Side-chain replacements in a minibinder against an S100-G-like protein

The starting design was an 83-residue helical minibinder against protein S100-G-like from Acipenseroidei, possibly a single domain of it. All structures and binding outcomes here were computed, not measured.

Target: MSGLQPLEKNLLEIIALFNRYAKKEGHTKTLSKREASELISKELPNFMGKCDPKNVPDLDGDGEMTFEEFTVMILTVANAFNEMINSY

Starting design: SNLSPEEELALKIKTLKELTYYYEVAEASYDTQLENFKKMLIAEGVSEEEADRIAAKNKERFEKKMAELKEVIEKLAADIASQ

Structure prediction before any mutation:
């Protein structure tokens, strides 16, 4: 690795985290609702709480979470907390 | 605009999906985040009474923002349905 900056390392860790949870179901590159709820419960309990698979954010209710949807979720959660910090 | 009617409709549908997803994520995460924000304030020396007041004010702002977003979502959905 050629001397990554801290933000670049954080991005690679986010990518690696997603891929660690996203597997075992037909070799897709997406998270099932079960895998997404496990990720949320284990990795984001202080931001999103404990999550049941049926409560995973997803518009169509039976879709898997793509990496794109995962990044939108992460940034949405981060933005919400930043607004709390800046509004008090 | 430079978009065909079909392209405008597709863009509206895409926008509706994105706004709805954002709404659901924010709604699902808010209570947990607010509770942890209160804990952070207390850990930094804010009294429990003051932290509760700050959290209540933040919740009012959040509820207003979410109501406004829901209205935008509903109007966009109705616009799409009328086509």
């Amino acid at each position: 690795m050629s001397g990554l900056q801290p933000l670049e390392k954080n991005l690679l860790e986010i990518i690696a985290l997603f891929n660690r949870y996203a597997k075992k179901e037909g070799h897709t590159k997406t998270l099932s609702k079960r895998e997404a709820s496990e990720l949320i419960s284990k990795e984001l309990p202080n931001f999103m709480g404990k999550c049941d698979p049926k409560n995973v954010p997803d518009l169509d209710g039976d879709g898997e979470m793509t990496f794109e949807e995962f990044t939108v979720m992460i940034l949405t959660v981060a933005n919400a907390f930043n607004e709390m910090i800046n509004s008090y | 605009s430079n978009l065909s009617p079909e392209e405008e409709l597709a863009l509206k549908i895409k926008t509706l999906k994105e706004l709805t997803y954002y709404y659901e994520v924010a709604e699902a995460s808010y209570d947990t985040q607010l509770e942890n924000f209160k804990k952070m304030l207390i850990a930094e020396g804010v009294s429990e009474e003051e932290a509760d007041r700050i959290a209540a004010k933040n919740k009012e702002r959040f509820e207003k923002k979410m109501a406004e977003l829901k209205e935008v979502i509903e109007k966009l959905a109705a616009d799409i349905a009328s086509q």

The binder's first helix lay across a largely hydrophobic surface. Its Tyr21 and Val25 sat by target Pro57, Thr32 met target residues 46 to 49, and Gln33 and Phe37 rested on target Phe81 and Met84. From the second helix, Asn58 and Arg61 hydrogen-bonded to target Ser87, and Lys65 formed a salt bridge with target Glu83. Each design was made from, and compared with, the running best.

1. T32P replaced a first-helix threonine lying against target Asn46, Phe47, Met48 and Gly49. Predicted binding was improved, making this the running best. Proline kept these contacts except Asn46, while binder Asn36 reached target Phe81. Proline often bends helices, so a small shift in seating may have helped.

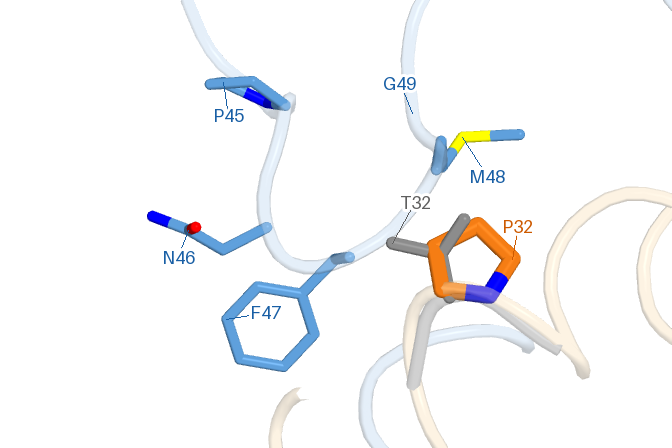
T32P near target Phe47, Met48 and Gly49, with the old side chain gray, the new one orange and target residues blue. Here and below, any dashes link polar atoms that lie close in one sampled model; the description keeps to bonds found in a majority of the models.

2. R61S shortened the arginine hydrogen-bonded to target Ser87. Predicted binding was essentially unchanged, and the running best stayed. Serine made no lasting contact, suggesting that this peripheral bond contributed little.

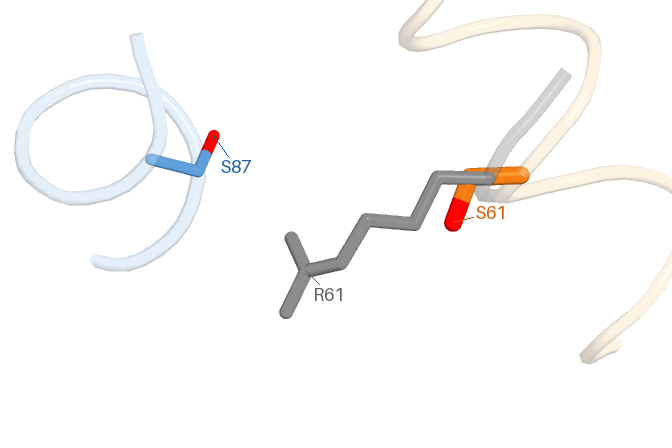
R61S beside target Ser87.

3. V25F enlarged a valine nestled against target Pro57, Met73 and Thr76. The modelled interface deteriorated. The ring additionally reached target Ile40, Met48 and Val77, but binder Tyr21 lost its hydrogen bond to the target Glu69 backbone, and Tyr30 left target Met84. The extra bulk may have disturbed the helix's seating.

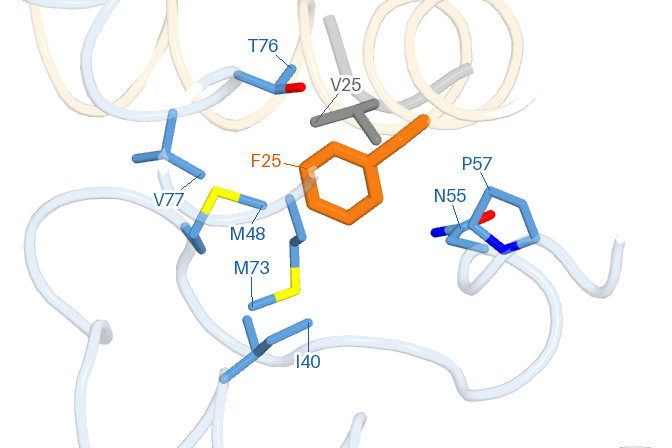
V25F among target Ile40, Met48, Pro57, Met73 and Thr76.

4. Y22A removed a ring resting on target Thr76. Predicted binding stayed about level, and the replacement was not kept. Alanine only grazed Thr76, so the ring appeared dispensable.

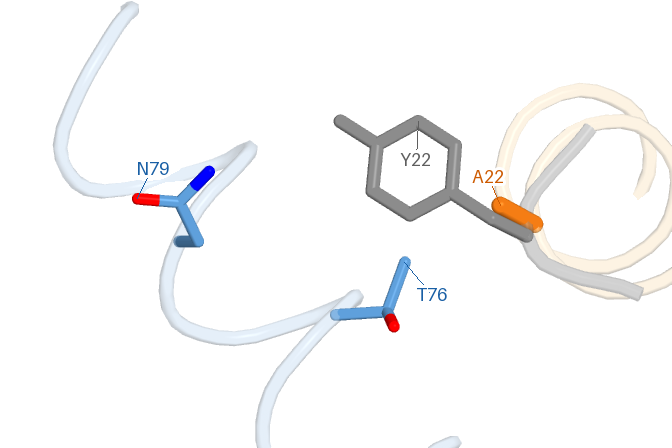
Y22A near target Thr76 and Asn79.

5. Y22L, Q33D, F37M and N58W came together. Tyr22 had touched target Thr76, Gln33 and Phe37 had both covered target Phe81 and Met84, and Asn58 had brushed target Met84 and Ser87. Predicted binding was sharply reduced, with no reliable pose. Burying aspartate's charge against hydrophobic residues was a plausible cause, though no replacement was isolated.

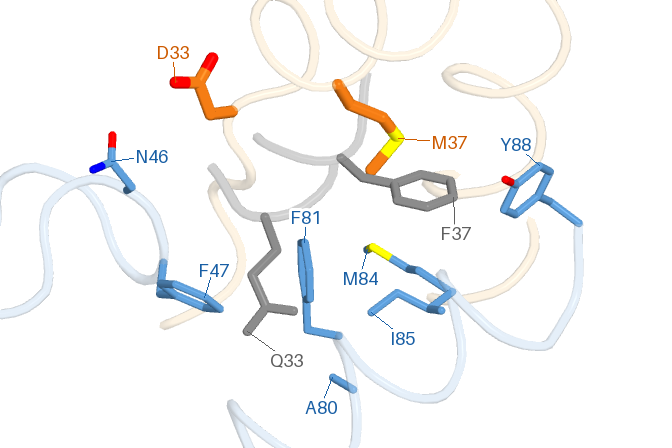
Q33D and F37M laid onto the earlier pose, near target Phe47, Phe81 and Met84.

6. S29F and Q33M changed a serine touching target Met48 and a glutamine that met target Phe47, Phe81 and Met84 and hydrogen-bonded to the target backbone. The modelled interface improved, and both were carried forward. Phe29 reached target Ile40, Met48, Pro57 and Met73, while Met33 lay on target Met48, Val77, Ala80 and Phe81. Together they probably buried this greasy surface better than the polar pair had.

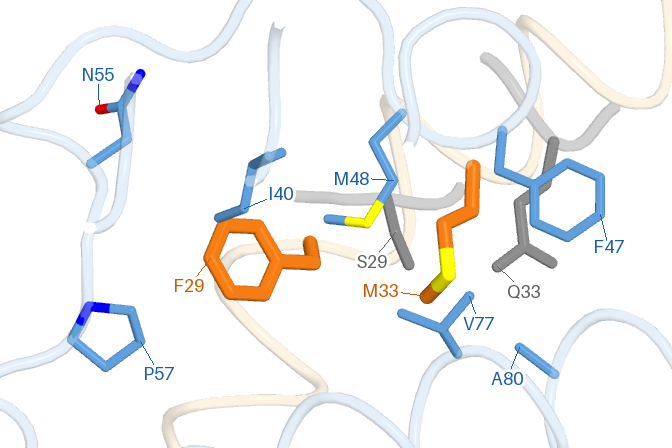
S29F and Q33M by target Ile40, Met48, Pro57, Val77 and Ala80.

7. F37L and L41R altered a ring touching target Phe81, Met84, Ile85 and Tyr88, and a leucine on that same tyrosine. The pair was expected to reduce affinity. Leu37 kept only Phe81 and Met84, and Arg41 traded Tyr88 for a hydrogen bond to the Met84 backbone. New polar contacts apparently could not repay the lost packing.

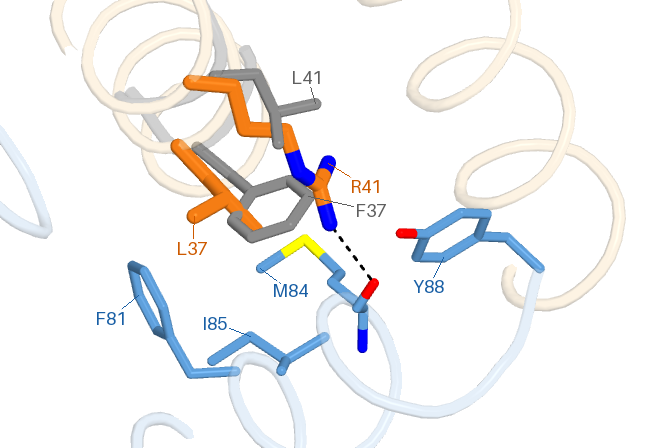
F37L and L41R by target Phe81, Met84, Ile85 and Tyr88.

8. K17I, E24Y and F29Y changed two residues skimming target Leu59, along with the ring on target Ile40, Met48, Pro57 and Met73. By the model, this design was less likely to bind. Tyr29 kept the same partners and Tyr24 settled on target Pro57, Asp58 and Leu59, so contacts did not explain the decline. Burying Tyr29's hydroxyl was one possible cost.

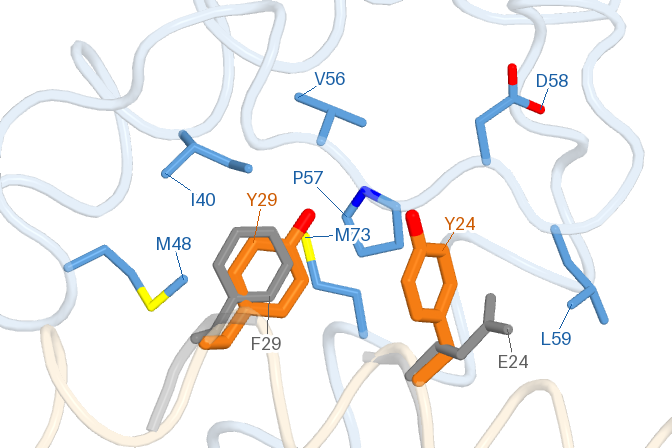
E24Y and F29Y near target Ile40, Met48, Pro57, Asp58 and Leu59.

9. M33L and N36G replaced the methionine on target Met48, Val77, Ala80 and Phe81 and the asparagine on target Asn46 and Phe47. Predicted binding was reduced. Leu33 exchanged Ala80 for Phe47, and Gly36 scarcely reached the target. Glycine may have both left a gap and loosened the helix, although branched leucine could also have fitted less well.

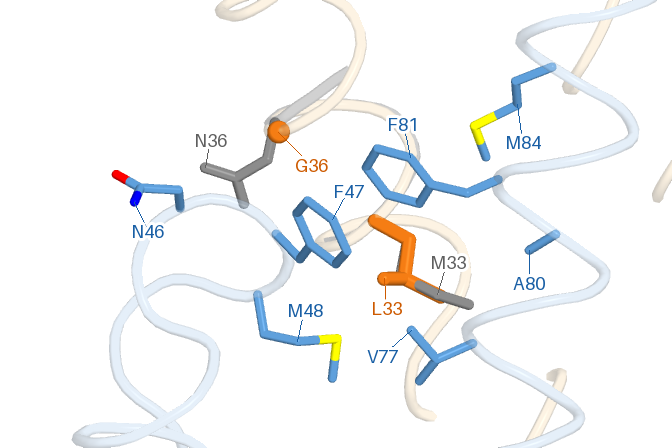
M33L and N36G by target Asn46, Phe47, Val77 and Phe81.

10. K17I and F29M again changed the lysine near target Leu59 and the ring spanning target Ile40, Met48, Pro57 and Met73. The modelled interface deteriorated. Ile17 made no stable contact, and Met29 retained only Met48 and Met73. Poorer filling was a likely reason, but K17I, shared with design 8, could have contributed to both declines.

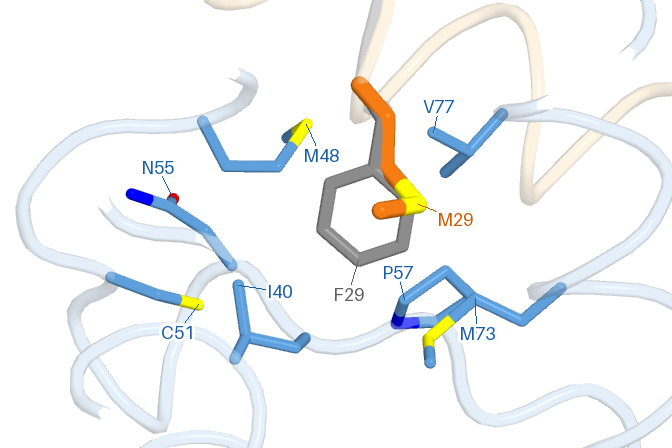
F29M among target Ile40, Met48, Pro57 and Met73.

11. E18L, Y22A and N58M replaced a glutamate without a steady partner, the tyrosine on target Val72 and Thr76, and an asparagine touching target Met84 and Ser87. The combination was expected to enhance affinity and became the running best. Leu18 leaned on target Glu68, which also paired with binder Lys14, and Met58 lay on target Met84 and Tyr88. Since Y22A alone had been neutral, the gain probably came from removing a negative charge near Glu68, from the methionine's packing, or both.

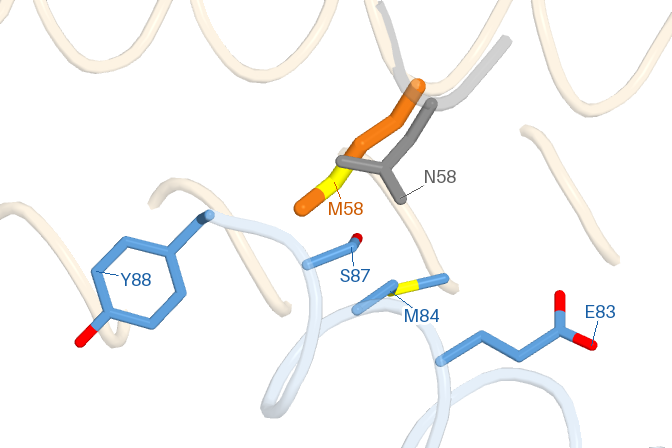
N58M by target Met84, Ser87 and Tyr88.

12. Y21H, V25L, N36D and K65R all changed interface residues. Tyr21 had covered target Pro57, Leu59, Glu69 and Val72, with Val25 alongside; Asn36 had met target Asn46 and Phe47, and Lys65 had paired with target Glu83. The modelled interface deteriorated severely, leaving no trustworthy pose. A smaller, more polar ring at 21, crowding at 25 or charge at 36 could each have mattered.

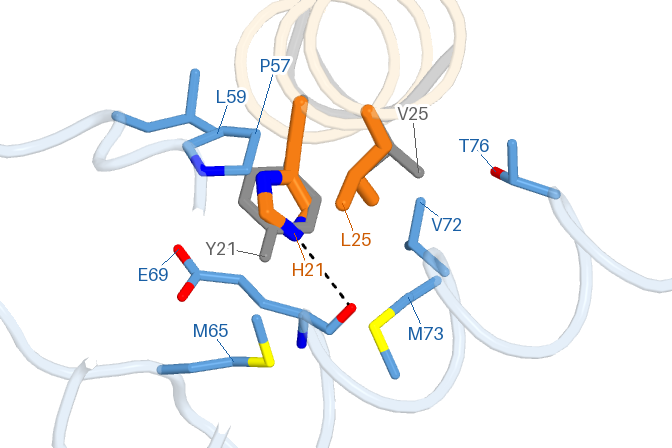
Y21H and V25L near target Pro57, Leu59, Val72 and Met73.

13. T20F, A26D and I54L changed residues touching target Leu59, Thr76 (lightly) and Tyr88, respectively. Predicted binding barely moved, so none was retained. Each new side chain kept its predecessor's partner, suggesting tolerant edge positions, although opposing effects could have cancelled.

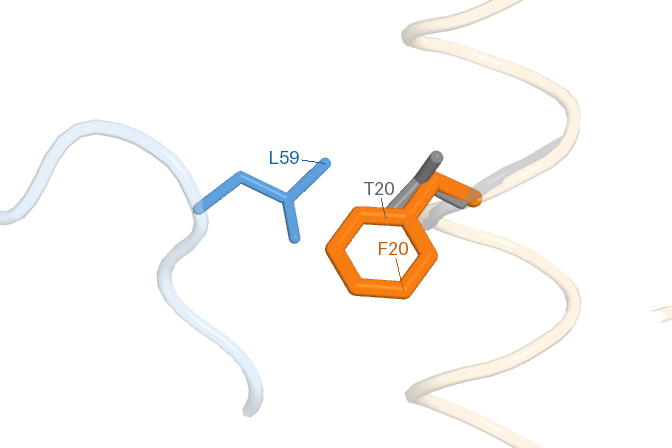
T20F beside target Leu59.

14. F29W, P32R and R61G replaced the ring on target Ile40, Met48, Cys51 and Pro57, the proline now just brushing target Phe47 and Met48, and the arginine bonded to target Ser87. The model rated this design less likely to bind. Trp29 and Arg32 formed hydrogen bonds to the target backbone, while Gly61 lost contact. The Ser87 bond had seemed dispensable earlier, so tryptophan's bulk, loss of proline or glycine's flexibility were likelier causes.

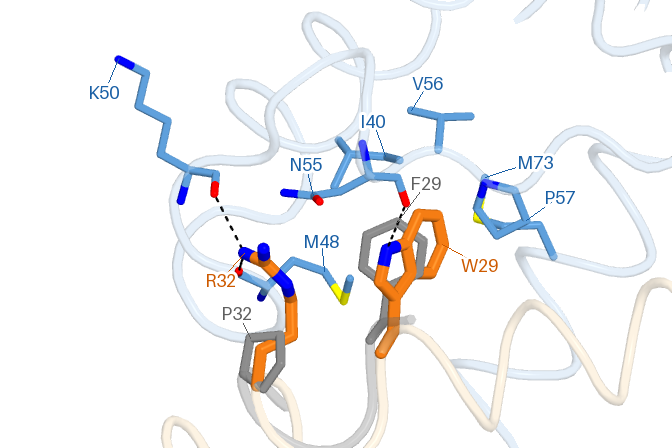
F29W and P32R near target Met48, Lys50, Asn55 and Pro57.

15. A22L, F29M, F37L and M58V changed an alanine near target Thr76, the rings on target Met48 and Phe81, and the methionine on target Met84 and Tyr88. Predicted binding fell steeply, and no dependable pose emerged. Removing both rings plausibly weakened two anchoring regions at once, consistent with designs 7 and 10.

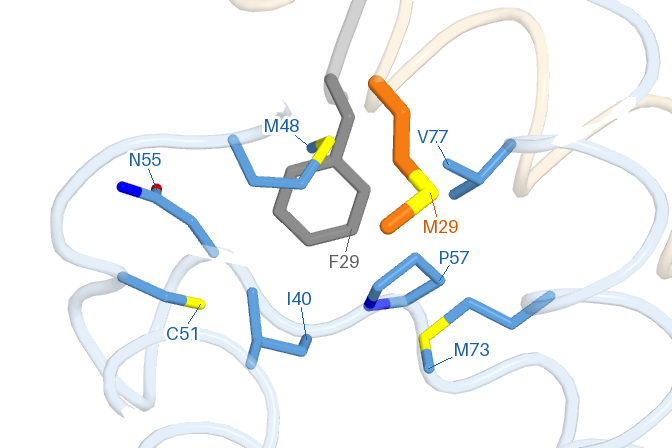
F29M near target Ile40, Met48, Cys51 and Pro57.

16. L18V, F37Y and R61K altered the leucine on target Glu68, the ring reaching from target Phe81 to Tyr88, and the arginine at target Ser87. They were expected to reduce affinity. Val18 and Lys61 made only glancing contacts. Tyr37 hydrogen-bonded to the target Met84 backbone, but both it and Met58 lost Tyr88, which may have been the larger cost.

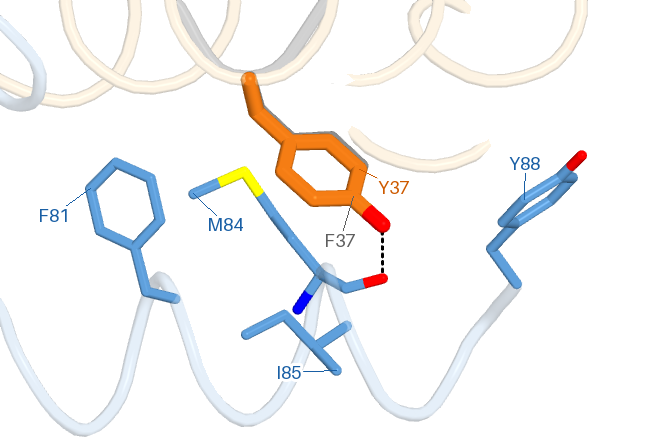
F37Y among target Phe81, Met84, Ile85 and Tyr88.

17. E24L, L41V, E44K and E60R replaced a glutamate on target Pro57, the leucine on target Tyr88 and two glutamates without steady partners. Predicted binding was improved, and all were kept. Leu24 covered target Pro57 and Leu59, Lys17 settled onto Leu59, and Val41 preserved the Tyr88 contact. Lys44 only grazed Tyr88, and Arg60 had no steady partner. Better packing or less negative charge facing an acidic target could explain the gain.

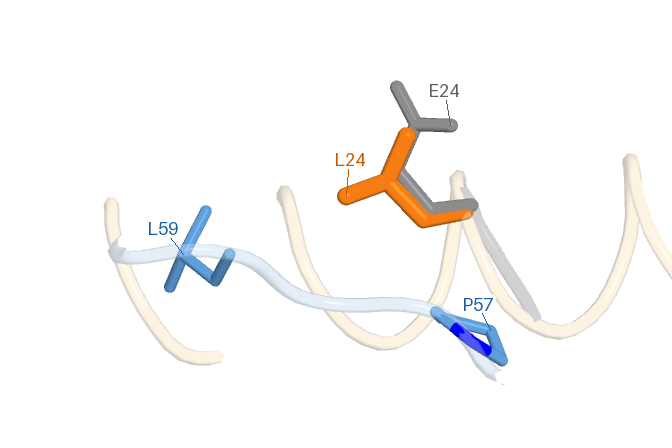
E24L beside target Pro57 and Leu59.

Design 17 was the overall best, with a confidently modelled interface and far better predicted binding than the start. It carried E18L, Y22A, E24L, S29F, T32P, Q33M, L41V, E44K, N58M and E60R.

Final design: SNLSPEEELALKIKTLKLLTYAYLVAEAFYDPMLENFKKMVIAKGVSEEEADRIAAKMKRRFEKKMAELKEVIEKLAADIASQ

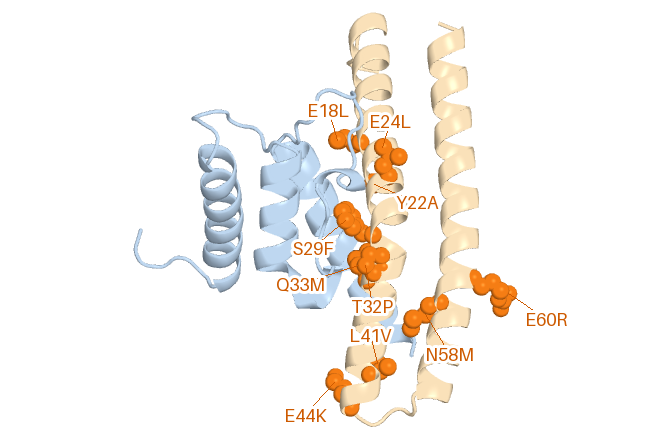
The final complex, with the target pale blue, the binder pale orange and side chains differing from the start as orange spheres.

The predictions favored a continuous hydrophobic face on the binder, though most positions were tested only in combination. Its core was Phe29 against target Ile40, Met48 and Pro57, Met33 against target Val77, Ala80 and Phe81, and Phe37 against target Phe81, Met84, Ile85 and Tyr88. Tyr21, Leu24 and a compact Val25 covered the target's Pro57 region, while Val41 and Met58 met target Tyr88. Proline was favored over threonine at 32, and neutral Asn36 remained by target Phe47. At the edges, binder Lys14 and Lys65 paired with target Glu68 and Glu83, whereas the ring at 22 and arginine at 61 appeared dispensable.

The predictions argued against extra bulk at 25, exchanging either Phe29 or Phe37 even for another aromatic, aspartate at 33 or 36, and glycine within the binding helices. Added hydrogen bonds did not appear to compensate for lost hydrophobic fit.